Shaping a minibinder against cysteine dioxygenase

The starting design is an 83-residue helical minibinder that rests its second and third helices against a protostome cysteine dioxygenase. All structures and binding effects here come from computation rather than measurement.

Target sequence: MECVNIHHNHDNANGYSEEPMEISHGVSSGGDICLSGQQPSAKFSDPSTLVPPESLRDLVTKLHEVFENDHISVEYVQALMTSYQSRSKEWKRFAKFDPHRYTRNLVDSGNGKFNLMILCWNEGQGSSIHSHANSHCFLKVIDGGVKEELYEWPSQDPTDENGKDMKKWAENEYSKNECAYINDSIGLHRVENPSHTDKAVTLHLYSPPFDECQCFDERTGRAVISKVTFWSKYGRRTPFGRSQGTSQSSDAKNDSTSTASVKPISQ

Starting design: MPRRFRREFLRQARRLFEEIYRAFKRKGKPNISFSEVRRFLRSRLRRVRDPREIYFIYQFLQFLWRNGLFSGNLQDFLLRFRR

Co-folded model of the target and the binder:
Amino acid sequence: MECVNIHHNHDNANGYSEEPMEISHGVSSGGDICLSGQQPSAKFSDPSTLVPPESLRDLVTKLHEVFENDHISVEYVQALMTSYQSRSKEWKRFAKFDPHRYTRNLVDSGNGKFNLMILCWNEGQGSSIHSHANSHCFLKVIDGGVKEELYEWPSQDPTDENGKDMKKWAENEYSKNECAYINDSIGLHRVENPSHTDKAVTLHLYSPPFDECQCFDERTGRAVISKVTFWSKYGRRTPFGRSQGTSQSSDAKNDSTSTASVKPISQ
Amino acid sequence: MPRRFRREFLRQARRLFEEIYRAFKRKGKPNISFSEVRRFLRSRLRRVRDPREIYFIYQFLQFLWRNGLFSGNLQDFLLRFRR
């Protein structure tokens, strides 16, 4: 599907032939990312014409070119991300690890249209089961590997006072240069580095950017809203604990009432 | 060793390709490009509501791209699946 955009410039006579079926900011409906009410562009729709980026910097440049359009093909972005051949010297200055939990490290702000970031996973580190705030999530492995577990949205049955175990329906392992995609219409997921010996590093694109998402308790299906924060931006560690709290506090288990946001952001 | 495809995924992929092949053959198109397959699948994504089917279609599109199959024809692809 298609992006459903509220465009003021046409309220056009052809509201049927073109689609907007529903108003959805950023959530895929039919394979497109829709950011605003502009007309569709065909330039970046067919990955067969894609020129692979020569570096991380070139990938960022190409992503900015793609996201200048308001209608963006999901499979094109996934292919572009996949085609970048990871070289550690290009991203290592963003790759900051924390012994207590995975980290989120902003690489590019996307001029408000996307966020590109690097997540660092020490051995055995993983995320909560989480949603994506009606945004598109592209997850590329740039070092090591990760496991992704897919879950259904939990039932909202009011007669179930104790909740129910969440239903996992798929598992995938991704290795270097592979790129996964998810949005809320597909479901929820948990991501982890299952290795006991190797660290993992992943490159993520979220569009539109978001700073909150839901984190779920696997045993009950109950969710909390978690704030997503950055461990570092542009290669520099953010000030710990000042205005945003700690980047490690995205779990629903933090005893403070402040929303932790780090975990759900990873996907 | 590649981790991309389990036996179940390939079985679903074969079934989907056979479905596409029959649809295009009935329209008198003996040769089907992967560009046409991609366009067909994008159209289906606009209508599909089943999350697992949505996920499968995205995985299938990625499979076609990663294996260089987006420029081949459907008949050649189906022959590879039969092995």

In helix 2, binder Arg38 and Arg42 form salt bridges with target Glu75. Helix 3 lays Tyr55, Tyr58 and Trp65 across largely nonpolar target side chains. Each trial edits the current lead, initially this design, and is compared with it.

Q: What's the verdict on Trp65Phe?

A: Favourable: predicted binding improves. On helix 3, Phe65 keeps the tryptophan's contacts with target Pro47 and Ala79 and adds target Thr82. The smaller ring may settle more easily against these compact side chains. This variant becomes the current lead.

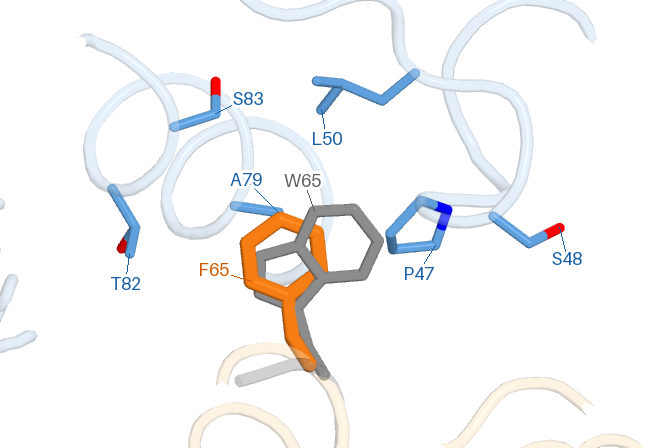
Trp65Phe near target Pro47, Ala79 and Thr82, with the old side chain gray, the new one orange and target residues blue. Here and below, any dashes link polar atoms that lie close in one sampled model; only those that persist from model to model count as bonds in the text.

Q: Is the Arg49Tyr variant a stronger binder?

A: No, it is predicted to be far weaker. Binder Arg49, in the loop before helix 3, has no lasting contact with the target, yet the variant cannot be placed reliably. The contacts do not explain this loss.

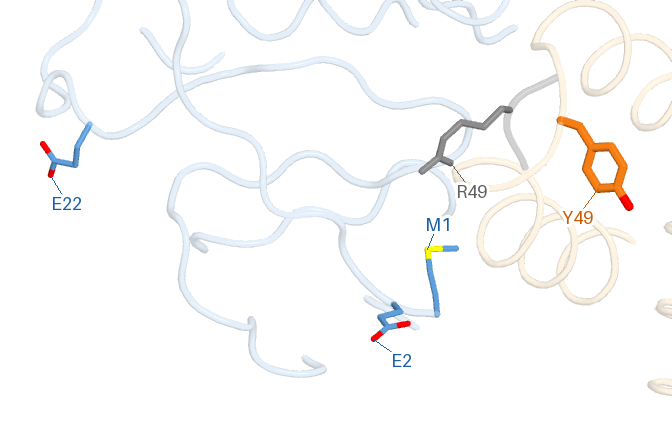
Arg49Tyr with target Met1, Glu2 and Glu22.

Q: What happens to affinity when Leu45Thr, Tyr55Arg and Tyr58Asp are introduced?

A: Predicted affinity falls sharply. The binder sits differently: Thr45 loses target Gly30, Arg55 loses target Leu150, Trp169, Ile186 and Asn172, and Asp58 leaves target Val74 and Tyr181 for Lys167 and Trp169. Charged groups probably substitute poorly for rings on this nonpolar surface, though no edit is isolated.

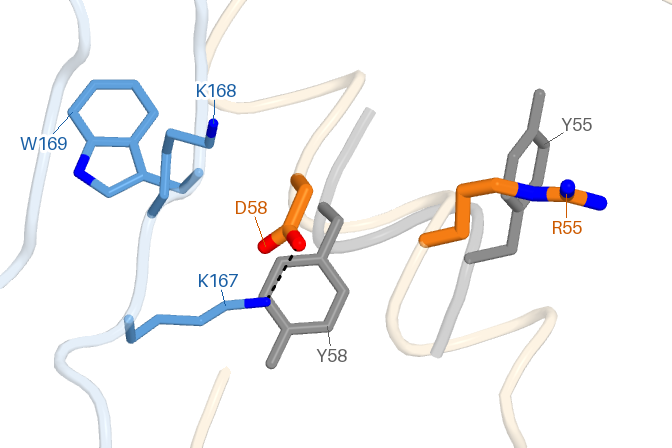
Tyr58Asp and Tyr55Arg near target Lys167 and Trp169, with the old binder laid onto the new pose.

Q: Are Val48Lys, Pro51Val and Leu61His together a gain or a loss?

A: Seemingly a large loss in predicted binding. Binder loop position 48 stays uninvolved, while Val51 and His61 keep their predecessors' target partners, Ile186 and Glu75. The binder shifts, gaining hydrogen bonds elsewhere but breaking Arg38's salt bridge to target Glu75. The contacts single out no culprit.

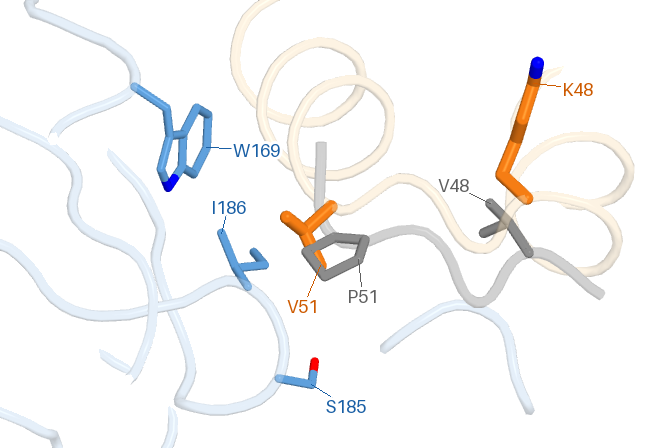
Pro51Val and Val48Lys with target Trp169, Ser185 and Ile186.

Q: Could Arg4Gln, Phe5Gln and Tyr58Phe weaken the interaction?

A: Yes, the model suggests they do. In helix 1, Gln4 gives up a salt bridge to target Glu171, and Gln5 replaces ring contact with a hydrogen bond to that residue's backbone. Binder Phe58 retains target Val74 and Tyr181 but loses Ile186 as the pose shifts. Losing the charge, ring or hydroxyl could each contribute.

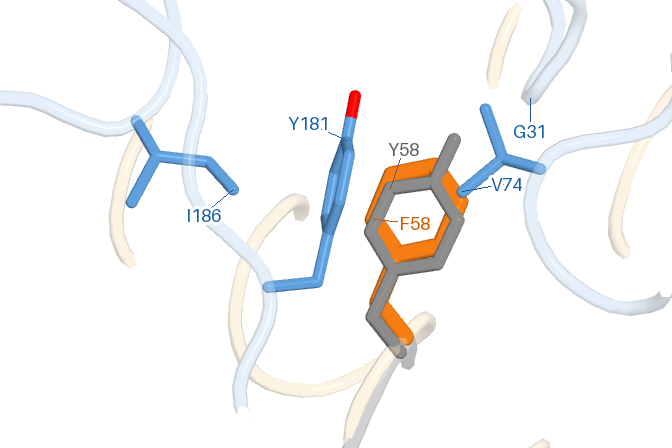
Tyr58Phe with target Gly31, Val74, Tyr181 and Ile186.

Q: Do Leu45Val, Arg46Lys and Arg52Tyr reduce affinity?

A: Yes, computed affinity drops steeply, and no dependable pose emerges. In the current lead, binder Leu45 and Arg46 touch target Gly30, while Arg52 lies against target Trp169 and pairs with Glu152. Tyrosine cannot form that salt bridge, a plausible but unisolated cause.

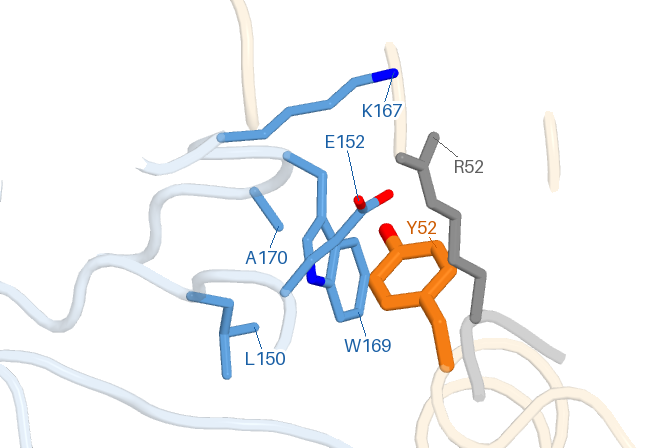
Arg52Tyr near target Glu152, Lys167 and Trp169, with the variant laid onto the earlier pose.

Q: What's the verdict on Pro2Ser, Arg52Lys and Leu61Phe?

A: Favourable, with stronger predicted binding. Binder Ser2 touches target Glu171 instead of Asn172 and Glu173. Lys52 preserves the salt bridge to target Glu152, and Phe61 puts a broader side chain against target Glu75. The pose shifts, bringing binder Phe34 to target Pro47 and letting binder Ser35 hydrogen-bond to target Asp46 and Ser48, although Tyr58 leaves target Ile186. This reseating may explain the gain. All three edits carry forward in the current lead.

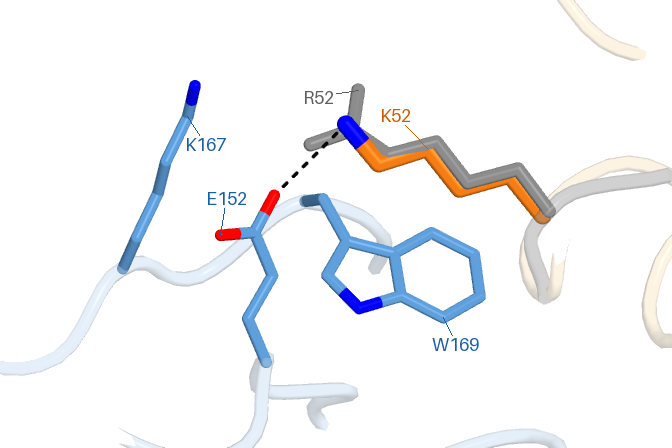
Arg52Lys with target Glu152, Lys167 and Trp169.

Q: Is the variant with Lys52Arg, Ile54Glu and Phe65Tyr a stronger binder?

A: No, it is modelled as weaker. Binder Arg52 keeps lysine's partners, and Glu54 adds hydrogen bonds to target Ser28, Asn183 and Ser185. Tyr65, however, slides from target Pro47, Glu75 and Gln78 toward Thr82 and Ser83. The new bonds may not repay displacing that ring and putting a charge beside target Ile186.

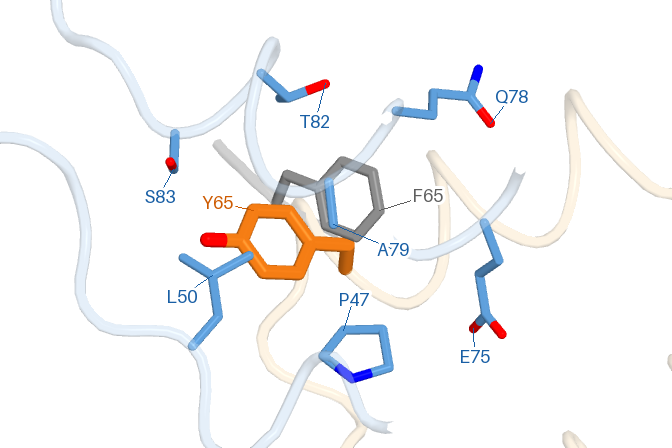
Phe65Tyr with target Pro47, Glu75, Ala79, Thr82 and Ser83.

Q: What happens to affinity with Gln59Tyr, Phe65Leu and Leu69Tyr?

A: Computed affinity falls. Along helix 3, Tyr59 touches target Asn172 and Tyr174 without glutamine's hydrogen bonds to them. Leu65 reaches only target Ala79, and position 69 still contributes no lasting contact. Lost polar pairing and thinner coverage could both matter.

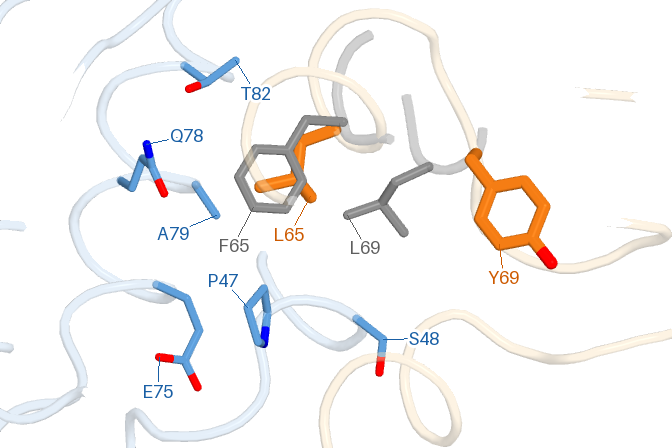
Phe65Leu and Leu69Tyr with target Pro47, Glu75, Gln78 and Ala79.

Q: Do Phe34Leu, Tyr58Val and Arg66Lys amount to a gain or a loss?

A: Seemingly a loss for predicted binding. In helix 2, Leu34 lets go of target Pro47 and Ser48. Binder Val58 keeps target Tyr181 but loses Val74 and Gln78, while Lys66 retains the salt bridge to target Glu178. The smaller side chains probably lack the rings' reach.

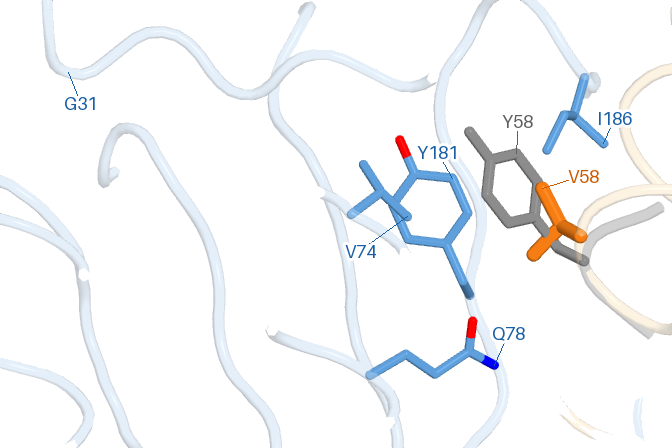
Tyr58Val with target Val74, Gln78 and Tyr181.

Q: Could Ser2Ala, Arg38Tyr and Leu69Phe weaken the interaction?

A: Unlikely; predicted binding stays similar. Binder Ala2 only grazes the target, and Phe69 stays uninvolved. Tyr38 forfeits the salt bridge to target Glu75 but keeps the hydrogen bond to target Ser45's backbone, adds another to Ser73 and touches Pro47. These exchanges may cancel. The current lead stays.

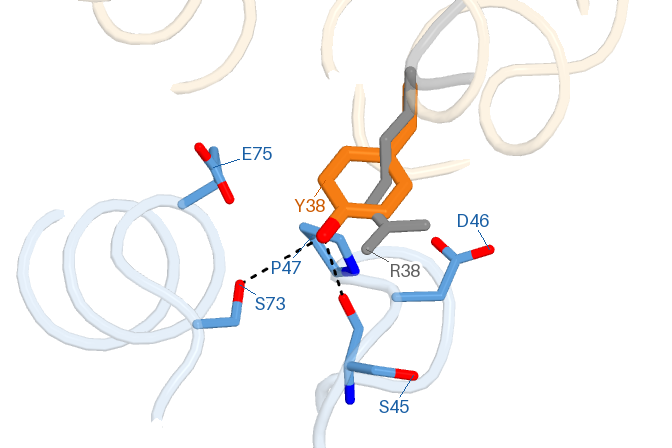
Arg38Tyr with target Ser45, Pro47, Ser73 and Glu75.

Q: Do Ser35Asn, Phe65Tyr and Phe70Leu reduce affinity?

A: Yes, modelled affinity decreases. Binder Asn35 keeps the hydrogen bond to target Ser48 but not Asp46. Tyr65 gains one to target Glu75 while losing Gln78. In the loop after helix 3, Leu70 abandons target Ala79, Thr82 and Ser83. Reduced coverage of that target helix may outweigh the new bond.

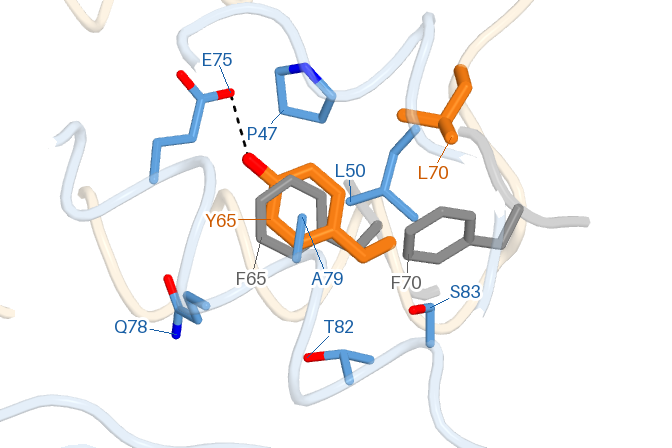
Phe65Tyr and Phe70Leu with target Pro47, Glu75, Ala79 and Thr82.

Q: What's the verdict on Arg46Lys, Phe61Ile and Phe70Trp?

A: Unfavourable, with weaker predicted binding. Binder Lys46 leaves target Met1, Ile61 merely brushes target Glu75, and Trp70 trades target Ala79, Thr82 and Ser83 for Ser48. With leucine also missing that patch, position 70 may depend on shape more than bulk.

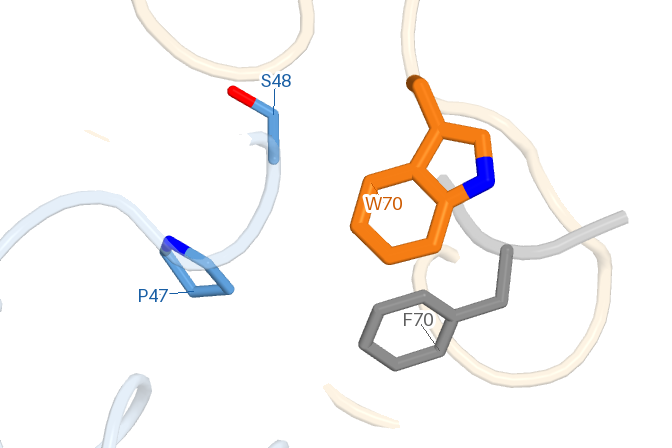
Phe70Trp near target Pro47 and Ser48, with the old binder laid onto the new pose.

Q: Is the variant with Ser35Arg, Tyr55Pro and Phe65Val a stronger binder?

A: No, it is predicted to be much weaker, with no trustworthy placement. In the current lead, binder Tyr55 covers target Leu150, Trp169 and Ile186 and hydrogen-bonds to target Glu148, Asn172 and Tyr174. Proline cannot reproduce this and may distort helix 3. Bulky Arg35 and short Val65 could compound the damage around target Pro47.

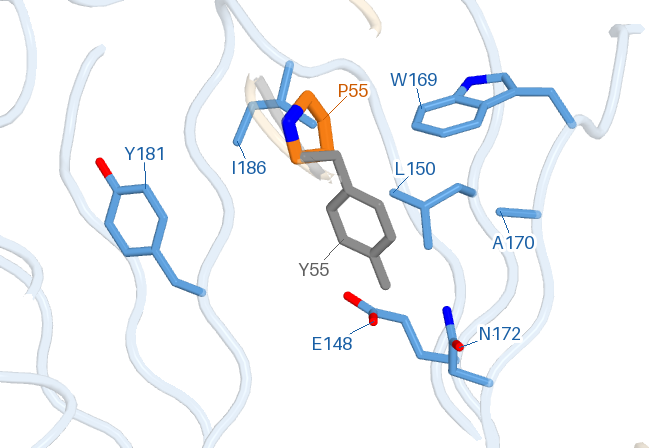
Tyr55Pro near target Glu148, Leu150, Trp169 and Asn172, with the variant laid onto the earlier pose.

Q: What happens to affinity with Tyr55Phe, Gln59Leu and Phe65Val?

A: Predicted affinity plunges. Binder Phe55 relocates to target Pro47, Leu50 and Tyr76, Leu59 moves to target Glu75, and Val65 loses its former partners. The side-chain hydrogen bonds removed at 55 and 59 may help keep helix 3 in register, though their effect cannot be separated from shrinking position 65.

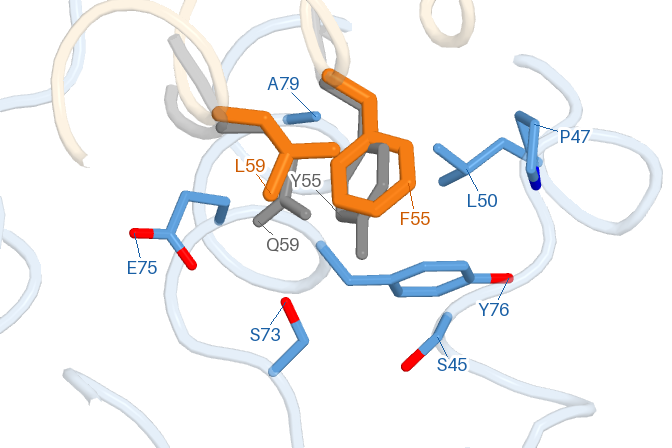
Tyr55Phe and Gln59Leu near target Pro47, Leu50, Glu75 and Tyr76, with the old binder laid onto the new pose.

The best design overall carries Trp65Phe, Pro2Ser, Arg52Lys and Leu61Phe. It is predicted to bind better than the start, with a confidently modelled interface.

Final design: MSRRFRREFLRQARRLFEEIYRAFKRKGKPNISFSEVRRFLRSRLRRVRDPKEIYFIYQFFQFLFRNGLFSGNLQDFLLRFRR

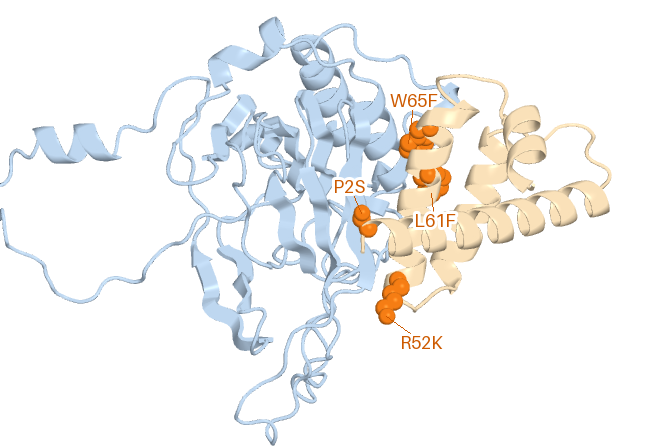
The final complex, with the target pale blue, the binder pale orange and side chains that differ from the start as orange spheres.

For this target, the predictions favor aromatic rings supported by polar contacts. Helix 3 does best with tyrosine at 55 against target Leu150, Trp169 and Ile186, tyrosine at 58 against target Val74 and Tyr181, and glutamine at 59 for hydrogen bonds. Phenylalanine suits binder positions 34, 61, 65 and 70, around target Pro47 and the helix bearing Glu75 and Ala79, though only its benefit at 65 is isolated. Serine at 35 reaches target Asp46 and Ser48.

The favored design also sets positive charges at 42, 52 and 66 opposite target Asp32 and Glu75, Glu152, and Glu178, respectively, while position 38 appears to accept arginine or tyrosine. The predictions argue against tyrosine at 49 and, less certainly because those edits come in groups, against shrinking the interface phenylalanines, replacing either key tyrosine, or putting charges on the nonpolar patches.